The target is a bacterial ferric nitrobindin-like protein.

Target sequence: MSENSTPNNPVVPGAGADGPSLSDSASISGSDAVNLAAEQSKSTAHRNIPGLGDLPIPDDTANLREGPNLHDGLLALLPLVGVWRGEGQADTAEDGQYAFGQQITFAHDGENYLSFESRMWKLDEEGNPTGVDQRESGFWRINLKDEIEFVCTHAGGVVEIYYGQPLNERAWQLESASTMVTATGPSTLGPGKRLYGLLPTNELGWVDERLVGDALKPRMSAQLTRVIG

Starting binder sequence: DDDDDDSPAGRRYRRIARRQIKWALDWLEYLRDETDDEDLVERMIEALEEALDDDDDFPETARWVLDEIDDYGDDNPFFRFVKLLLRFVR

The two are predicted to dock like this:
Amino acid sequence: MSENSTPNNPVVPGAGADGPSLSDSASISGSDAVNLAAEQSKSTAHRNIPGLGDLPIPDDTANLREGPNLHDGLLALLPLVGVWRGEGQADTAEDGQYAFGQQITFAHDGENYLSFESRMWKLDEEGNPTGVDQRESGFWRINLKDEIEFVCTHAGGVVEIYYGQPLNERAWQLESASTMVTATGPSTLGPGKRLYGLLPTNELGWVDERLVGDALKPRMSAQLTRVIG
Amino acid sequence: DDDDDDSPAGRRYRRIARRQIKWALDWLEYLRDETDDEDLVERMIEALEEALDDDDDFPETARWVLDEIDDYGDDNPFFRFVKLLLRFVR
Repeated sequence: MSENSTPNNPVVPGAGADGPSLSDSASISGSDAVNLAAEQSKSTAHRNIPGLGDLPIPDDTANLREGPNLHDGLLALLPLVGVWRGEGQADTAEDGQYAFGQQITFAHDGENYLSFESRMWKLDEEGNPTGVDQRESGFWRINLKDEIEFVCTHAGGVVEIYYGQPLNERAWQLESASTMVTATGPSTLGPGKRLYGLLPTNELGWVDERLVGDALKPRMSAQLTRVIG
Repeated sequence: DDDDDDSPAGRRYRRIARRQIKWALDWLEYLRDETDDEDLVERMIEALEEALDDDDDFPETARWVLDEIDDYGDDNPFFRFVKLLLRFVR
């Protein structure tokens, strides 16, 4: 489990190379951790969220070589499966122009839907992460006519439904059918379009346009590199 | 005029423009091999690369590329990607 992924990702180890080594440098609740670490098979070394274990319900995978086969109904979405990380730019009514980092995960559990998660963080002018930005979670669905349905929520108080279709083997277009905002959410976010594209070099790009007045205007764009899958 | 580019906002706009242009170049390099008018795409690439090398003329060059894509009229969605990336260039 600890093999294959390099620690070059900014995944903060719960206890770096000096983790369970010695004594007092990581003194919070150290005695409780000793027995648990010794008995675990490394399947969940740093995570406190348990997997599904021996249930007849597989965990998600973003690696097509691992876990269940991708459902045949999802073949048009297959190139998206993976973990993608990179950077983007935003131009929003609330915050103006800023740079962000992003990780997108497209994963599956063998069923006829594709899970989607996006984590974003703001970047300073040197490109260093400075804090949390937006977060999305949802599912892409597709029918036998290649009509895509994307349902998602944003942590900032937005719920959206998109419809769309693959444009070719490397491009997917979505249009919002509904964008709903909670009472404390961003009051100015309108409906929009998204375009996702994949270069042969394993780079995923996406752009978001939103209606402002009577015109669609670019709101976000990003370009990401595959890190898993 | 370059004098406005020395403000904090101007420096931010220049960094954004450079990044968007570099990404647009990635898509244009792929498009060059996929389109009937490779010479047109090559001219777009050369114009954007020259703007990066000179660190100047970003909005004018981006607008020219946008207009050329519209005049060309190819259906490949990656031309739409290029246009959307370049619309961030102020």

All structures and effects on binding described here are computed rather than measured.

The first step applies Y13P+R15T+R80F to the starting binder, the initial reference. In its helix 1, Tyr13 grazes the target's Gln97 and Arg15 forms a salt bridge with Glu125. In helix 4, Arg80 hydrogen-bonds to the target's Gln173, pairs with Glu209 and rests on Leu195, near the like-charged Lys193. Predicted recognition is poorer than in the reference. Pro13 and Thr15 make no lasting contact, and Phe80 keeps only Leu195. Lost polar contacts may be responsible, as may proline's tendency to disrupt helices.

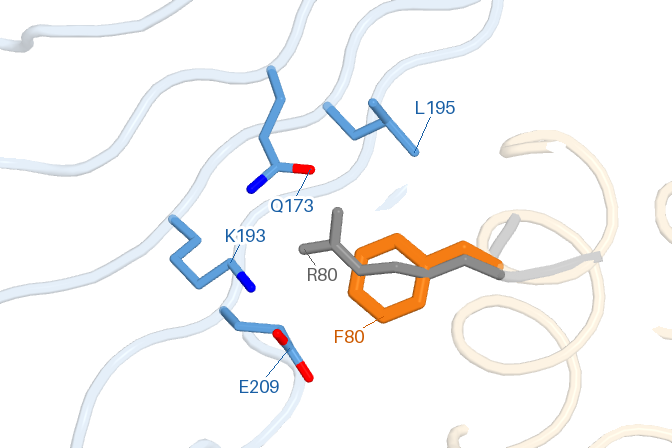
R80F beside the target's Gln173, Lys193, Leu195 and Glu209, with the old side chain gray, the new one orange and target residues blue. In every panel, a dashed line is a polar contact in that particular model; only those that persist from model to model count as bonds in the text.

R80Y alone replaces the same arginine, the partner of Gln173 and Glu209. Modelled binding moves neither up nor down, and the reference stays. Tyr80 lies against Leu195 and hydrogen-bonds to Glu209, suggesting that a positive charge is dispensable here.

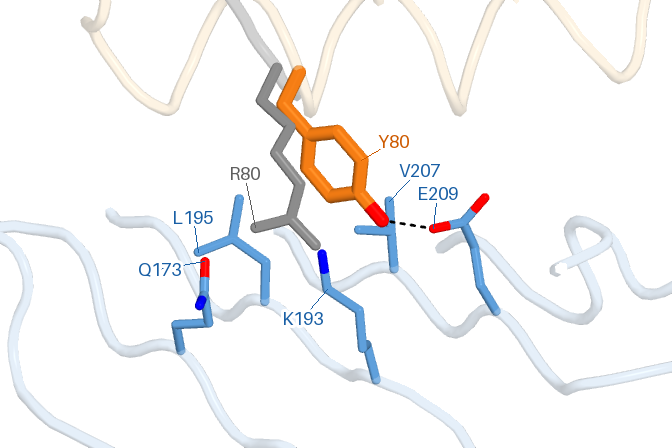
R80Y with the target's Gln173, Leu195 and Glu209.

R19A+R80Y+L84R also replaces Arg19, which pairs with the target's Glu87 and touches Gln89, and Leu84, which lies on Val207 and Glu209. The variant should bind less tightly than the reference. Arg84 gains a salt bridge to Glu209, but Tyr80 holds only Leu195 and Ala19 loses Glu87. Since R80Y alone is tolerated, the cost probably involves its companions.

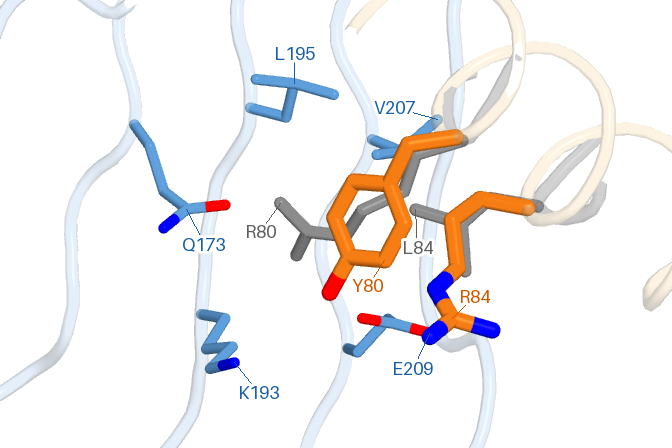
R80Y+L84R with the target's Leu195, Val207 and Glu209.

D26E+P77A+R80D alters Arg80 along with Asp26, which hydrogen-bonds to the target's Gln223 near the acidic Glu203, and Pro77, which sits on Leu167 and Ala171. Should it be adopted, the target is expected to be held more weakly. Glu26 retains both the bond and the like-charge neighbor, Ala77 loses Ala171, and Asp80 scarcely reaches Leu195. A short acid plausibly suits position 80 poorly, given Glu209 nearby.

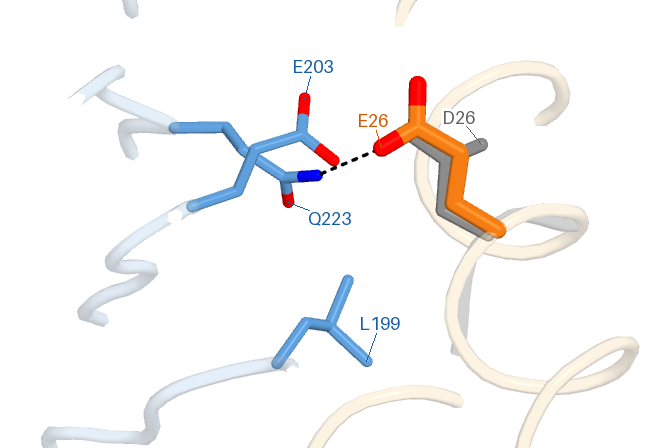
D26E with the target's Leu199, Glu203 and Gln223.

D26Y removes the binder's charge beside Glu203, along with the carboxylate that bonds to Gln223. The prediction is weaker binding than the reference. Tyr26 lies against Leu199 and Glu203 without that hydrogen bond, and the bulky ring apparently does not repay the exchange.

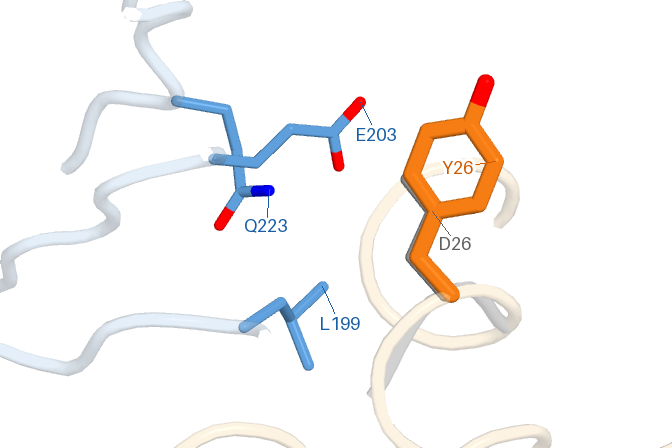
D26Y with the target's Leu199, Glu203 and Gln223.

In W27H+L85A+R87V, the outgoing Trp27 covers the target's Gly197, Leu198, Leu199 and Gly205 and hydrogen-bonds to Gln223. Leu85 brushes Val207 and Ser221, and Arg87 leans on Pro218. The modelled complex appears far less stable than the reference. Val87 keeps Pro218, but Ala85 has no lasting contact and His27 retains only Leu199. The binder's Arg15 and Gln20 also lose their bonds to Glu125 and Ser221. Glycines leave a strand's surface open to a broad ring, so shrinking Trp27 is a likely contributor.

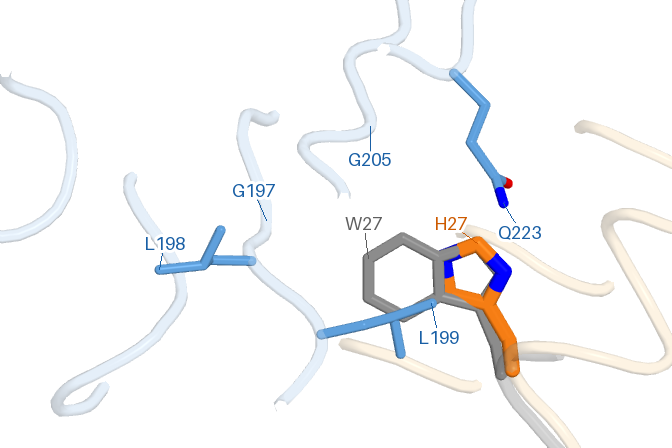
W27H with the target's Gly197, Leu198, Leu199, Gly205 and Gln223.

P77V replaces the helix 4 proline that rests on Leu167 and Ala171. Predicted recognition equals that of the reference, which is retained. Val77 touches Leu167 and Leu195, seemingly trading one small nonpolar contact for another.

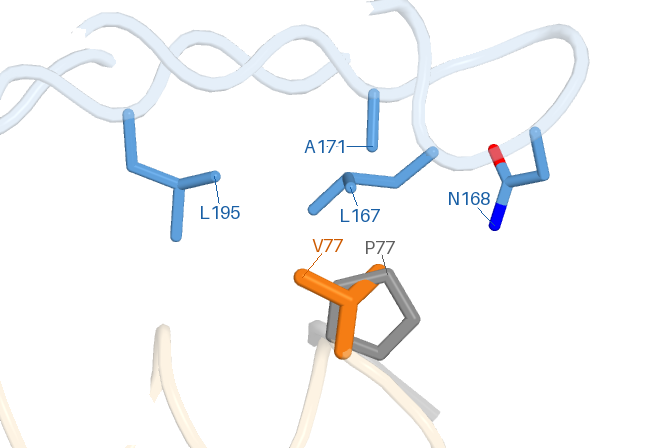
P77V with the target's Leu167, Ala171 and Leu195.

W27H+E46D+F81L changes Trp27, the noncontacting Glu46 of helix 2, and Phe81, which spans the target's strand segments Leu195 to Gly197 and Gly205 to Val207. Computed binding moves sharply downward. His27 keeps only Leu199, Leu81 only Leu195, and Asp46 stays off the interface. The binder's Phe78 picks up Gly197 through Leu199, but this apparently cannot replace two large rings.

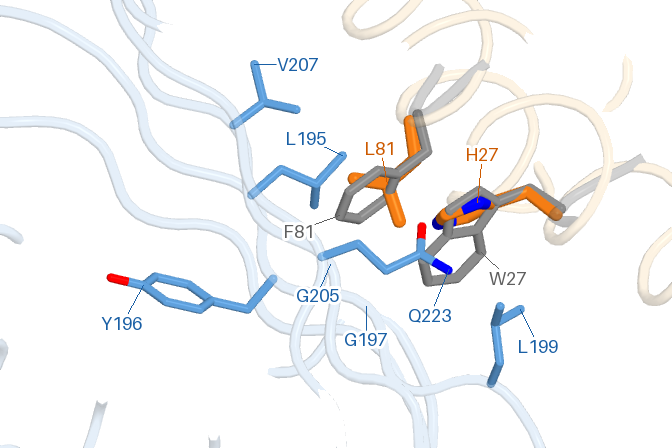
W27H+F81L with the target's Leu195, Gly197, Leu199, Gly205 and Val207.

I16R+D26S+R87K replaces Ile16, which lies against the target's Gln89 and Gln97, together with Asp26 and Arg87, the partners of Gln223 and Pro218. The variant should, by prediction, bind more tightly, and it becomes the reference. Arg16 keeps Gln89 and adds a hydrogen bond to Gln97. Ser26 preserves the Gln223 bond without placing a negative charge beside Glu203, and Lys87 stays on Pro218. Both the added bond and the relieved repulsion could help, though no substitution is isolated.

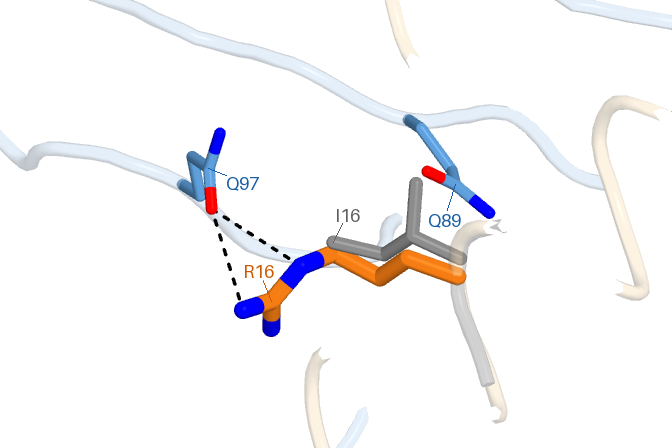
I16R with the target's Gln89 and Gln97.

W27F, made on this new reference, replaces the indole that covers the glycine patch and bonds to Gln223. If it is adopted, the model expects a weaker hold on the target. Phe27 reaches only Gly197 and Leu199, and the binder's Ser26 also loses its bond to Gln223. Aromatic character alone seems insufficient, as phenylalanine lacks both tryptophan's breadth and its NH donor.

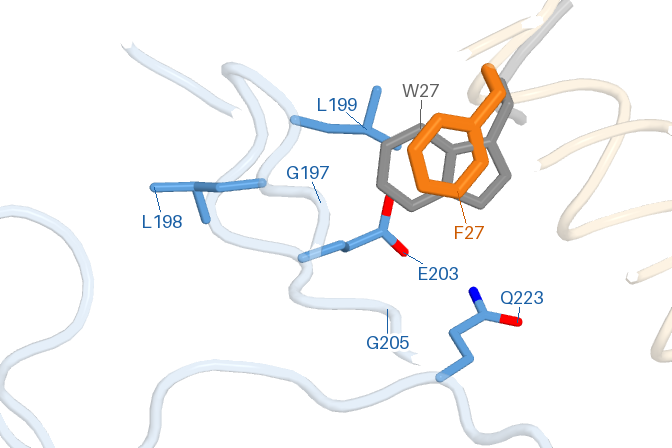
W27F with the target's Gly197, Leu199, Gly205 and Gln223.

R19S+F81L+F88W alters Arg19, paired with the target's Glu87, and Phe81, set on Leu195 and Gly205 through Val207. It also replaces Phe88, which contacts Gln89, Ala90 and Pro218 through Ser221. Predicted binding is much weaker than that of the reference. Ser19 disengages and Leu81 merely skims the surface. Trp88 gains Asp91 but loses Arg219 through Ser221, and the binder's Gln20 releases Gln89 and Ser221. Too little bulk at 81 and too much at 88 may both contribute.

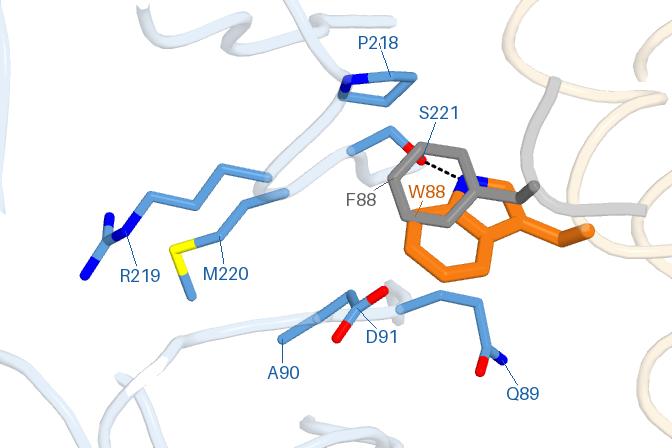
F88W with the target's Gln89, Ala90, Asp91 and Pro218 through Ser221.

F88M changes only the ring lying between the target's Ala90 and Met220. The computed complex appears more stable, and this variant becomes the reference. Met88 contacts Gln89, Ala90, Pro218 and Met220, while the binder's Arg16 gains a hydrogen bond to Gln89. Although methionine touches fewer residues, its flexible chain may fit the site more comfortably.

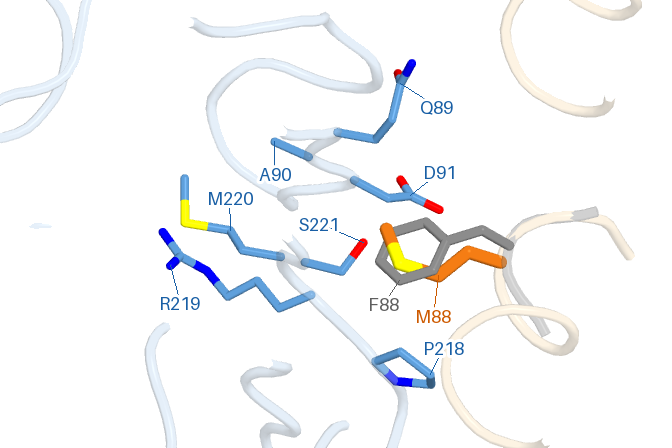
F88M with the target's Gln89, Ala90, Pro218 and Met220.

R16L+S26L+K87Q replaces Arg16, now bonded to the target's Gln89 and the Ala90 backbone, along with Ser26 and Lys87, which meet Gln223 and Pro218. Modelled recognition matches that of the reference, so nothing is carried forward. Leu16 lies on Gln89, Gln97 and Tyr98, with a backbone hydrogen bond to Gln89. Leu26 touches Leu199, and Gln87 keeps Pro218. New nonpolar contacts may offset the lost side-chain bonds.

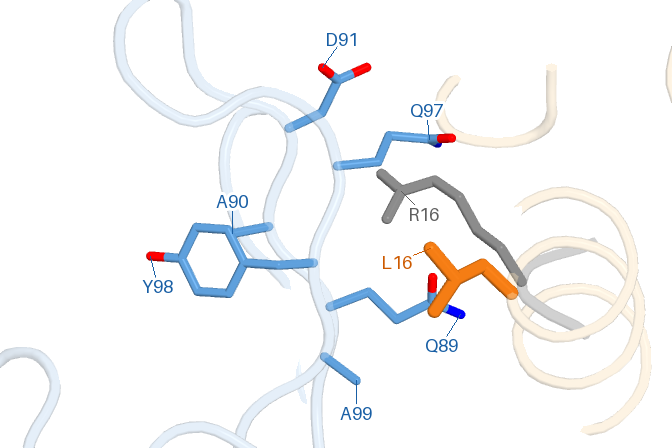
R16L with the target's Gln89, Ala90, Gln97 and Tyr98.

W27Q+R80M+F81L replaces both rings over the target's Gly205 region, plus Arg80, which contacts Gln173 and Leu195. Predicted binding moves steeply downward from the reference. No reliable bound arrangement emerges, so the new contacts cannot be described. The result is consistent with the other losses at positions 27 and 81.

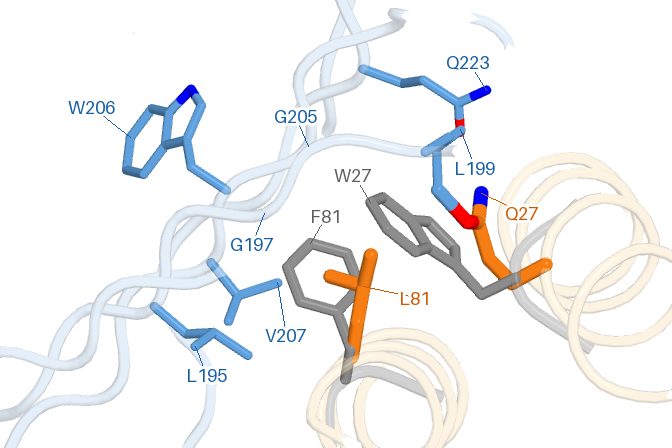
W27Q+F81L with the target's Leu195, Gly197, Leu199, Gly205 and Gln223.

R19Y+Q20E+P77Y changes Arg19, which now only grazes the target's Gln89, Gln20, which touches Gln89 and bonds to Ser221, and Pro77, on Leu167 and Ala171. The variant is expected to bind about as well as the reference, which stays. Tyr19 rests on Gln89, and Glu20 preserves both contacts. Tyr77 reaches Asn168, Arg170, Ala171 and Gly197 and bonds to the Leu198 backbone. Meanwhile, the binder's Arg11 takes over pairing with Glu125 from Arg12 and Arg15, so gains and losses may cancel.

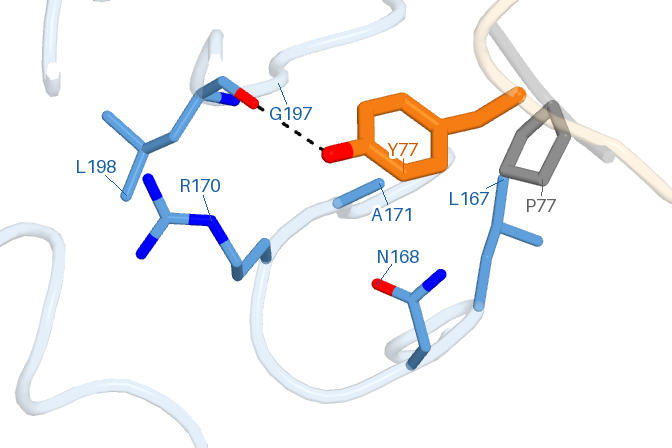
P77Y with the target's Asn168, Arg170, Ala171, Gly197 and Leu198.

The best design overall carries I16R+D26S+R87K+F88M. It has a confidently modelled interface and is predicted to bind far better than the starting binder.

Final binder sequence: DDDDDDSPAGRRYRRRARRQIKWALSWLEYLRDETDDEDLVERMIEALEEALDDDDDFPETARWVLDEIDDYGDDNPFFRFVKLLLKMVR

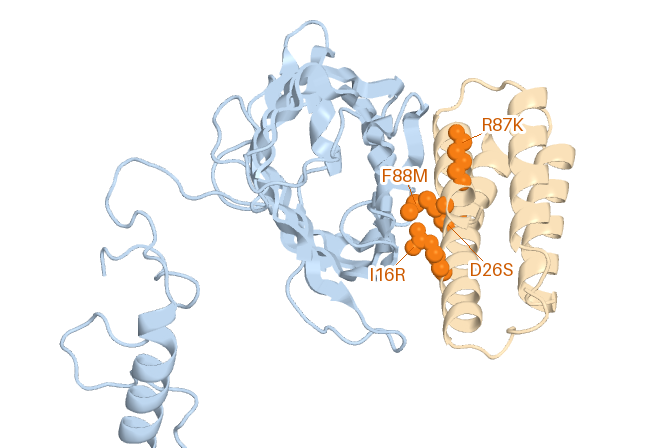
The whole final complex, with the target pale blue, the binder pale orange and side chains that differ from the start as orange spheres.

The predictions favor a binder that lays large aromatic side chains from helices 1 and 4 on the target's strands. Trp27 covers Gly197, Leu199 and Gly205 and bonds to Gln223, and even phenylalanine falls short there. Phe81 covers Leu195 and Gly205 through Val207. Every variant with leucine in its place fares far worse, though always with other substitutions present. At 88, flexible methionine is preferred to phenylalanine. Trp23, Tyr30 and Leu84 supply further packing in the best design.

Around this core, the predictions favor Arg16 by the target's Gln89, a small neutral hydrogen-bonding residue at 26, and arginines facing Glu125, although the evidence comes from combined substitutions and leucines at 16 and 26 are tolerated together with Gln87. Position 80 accepts arginine or tyrosine, and 77 accepts proline or valine. The things to avoid are smaller side chains at 27 and 81, tyrosine at 26 and, less certainly, an acid at 80, tryptophan at 88 or proline within helix 1.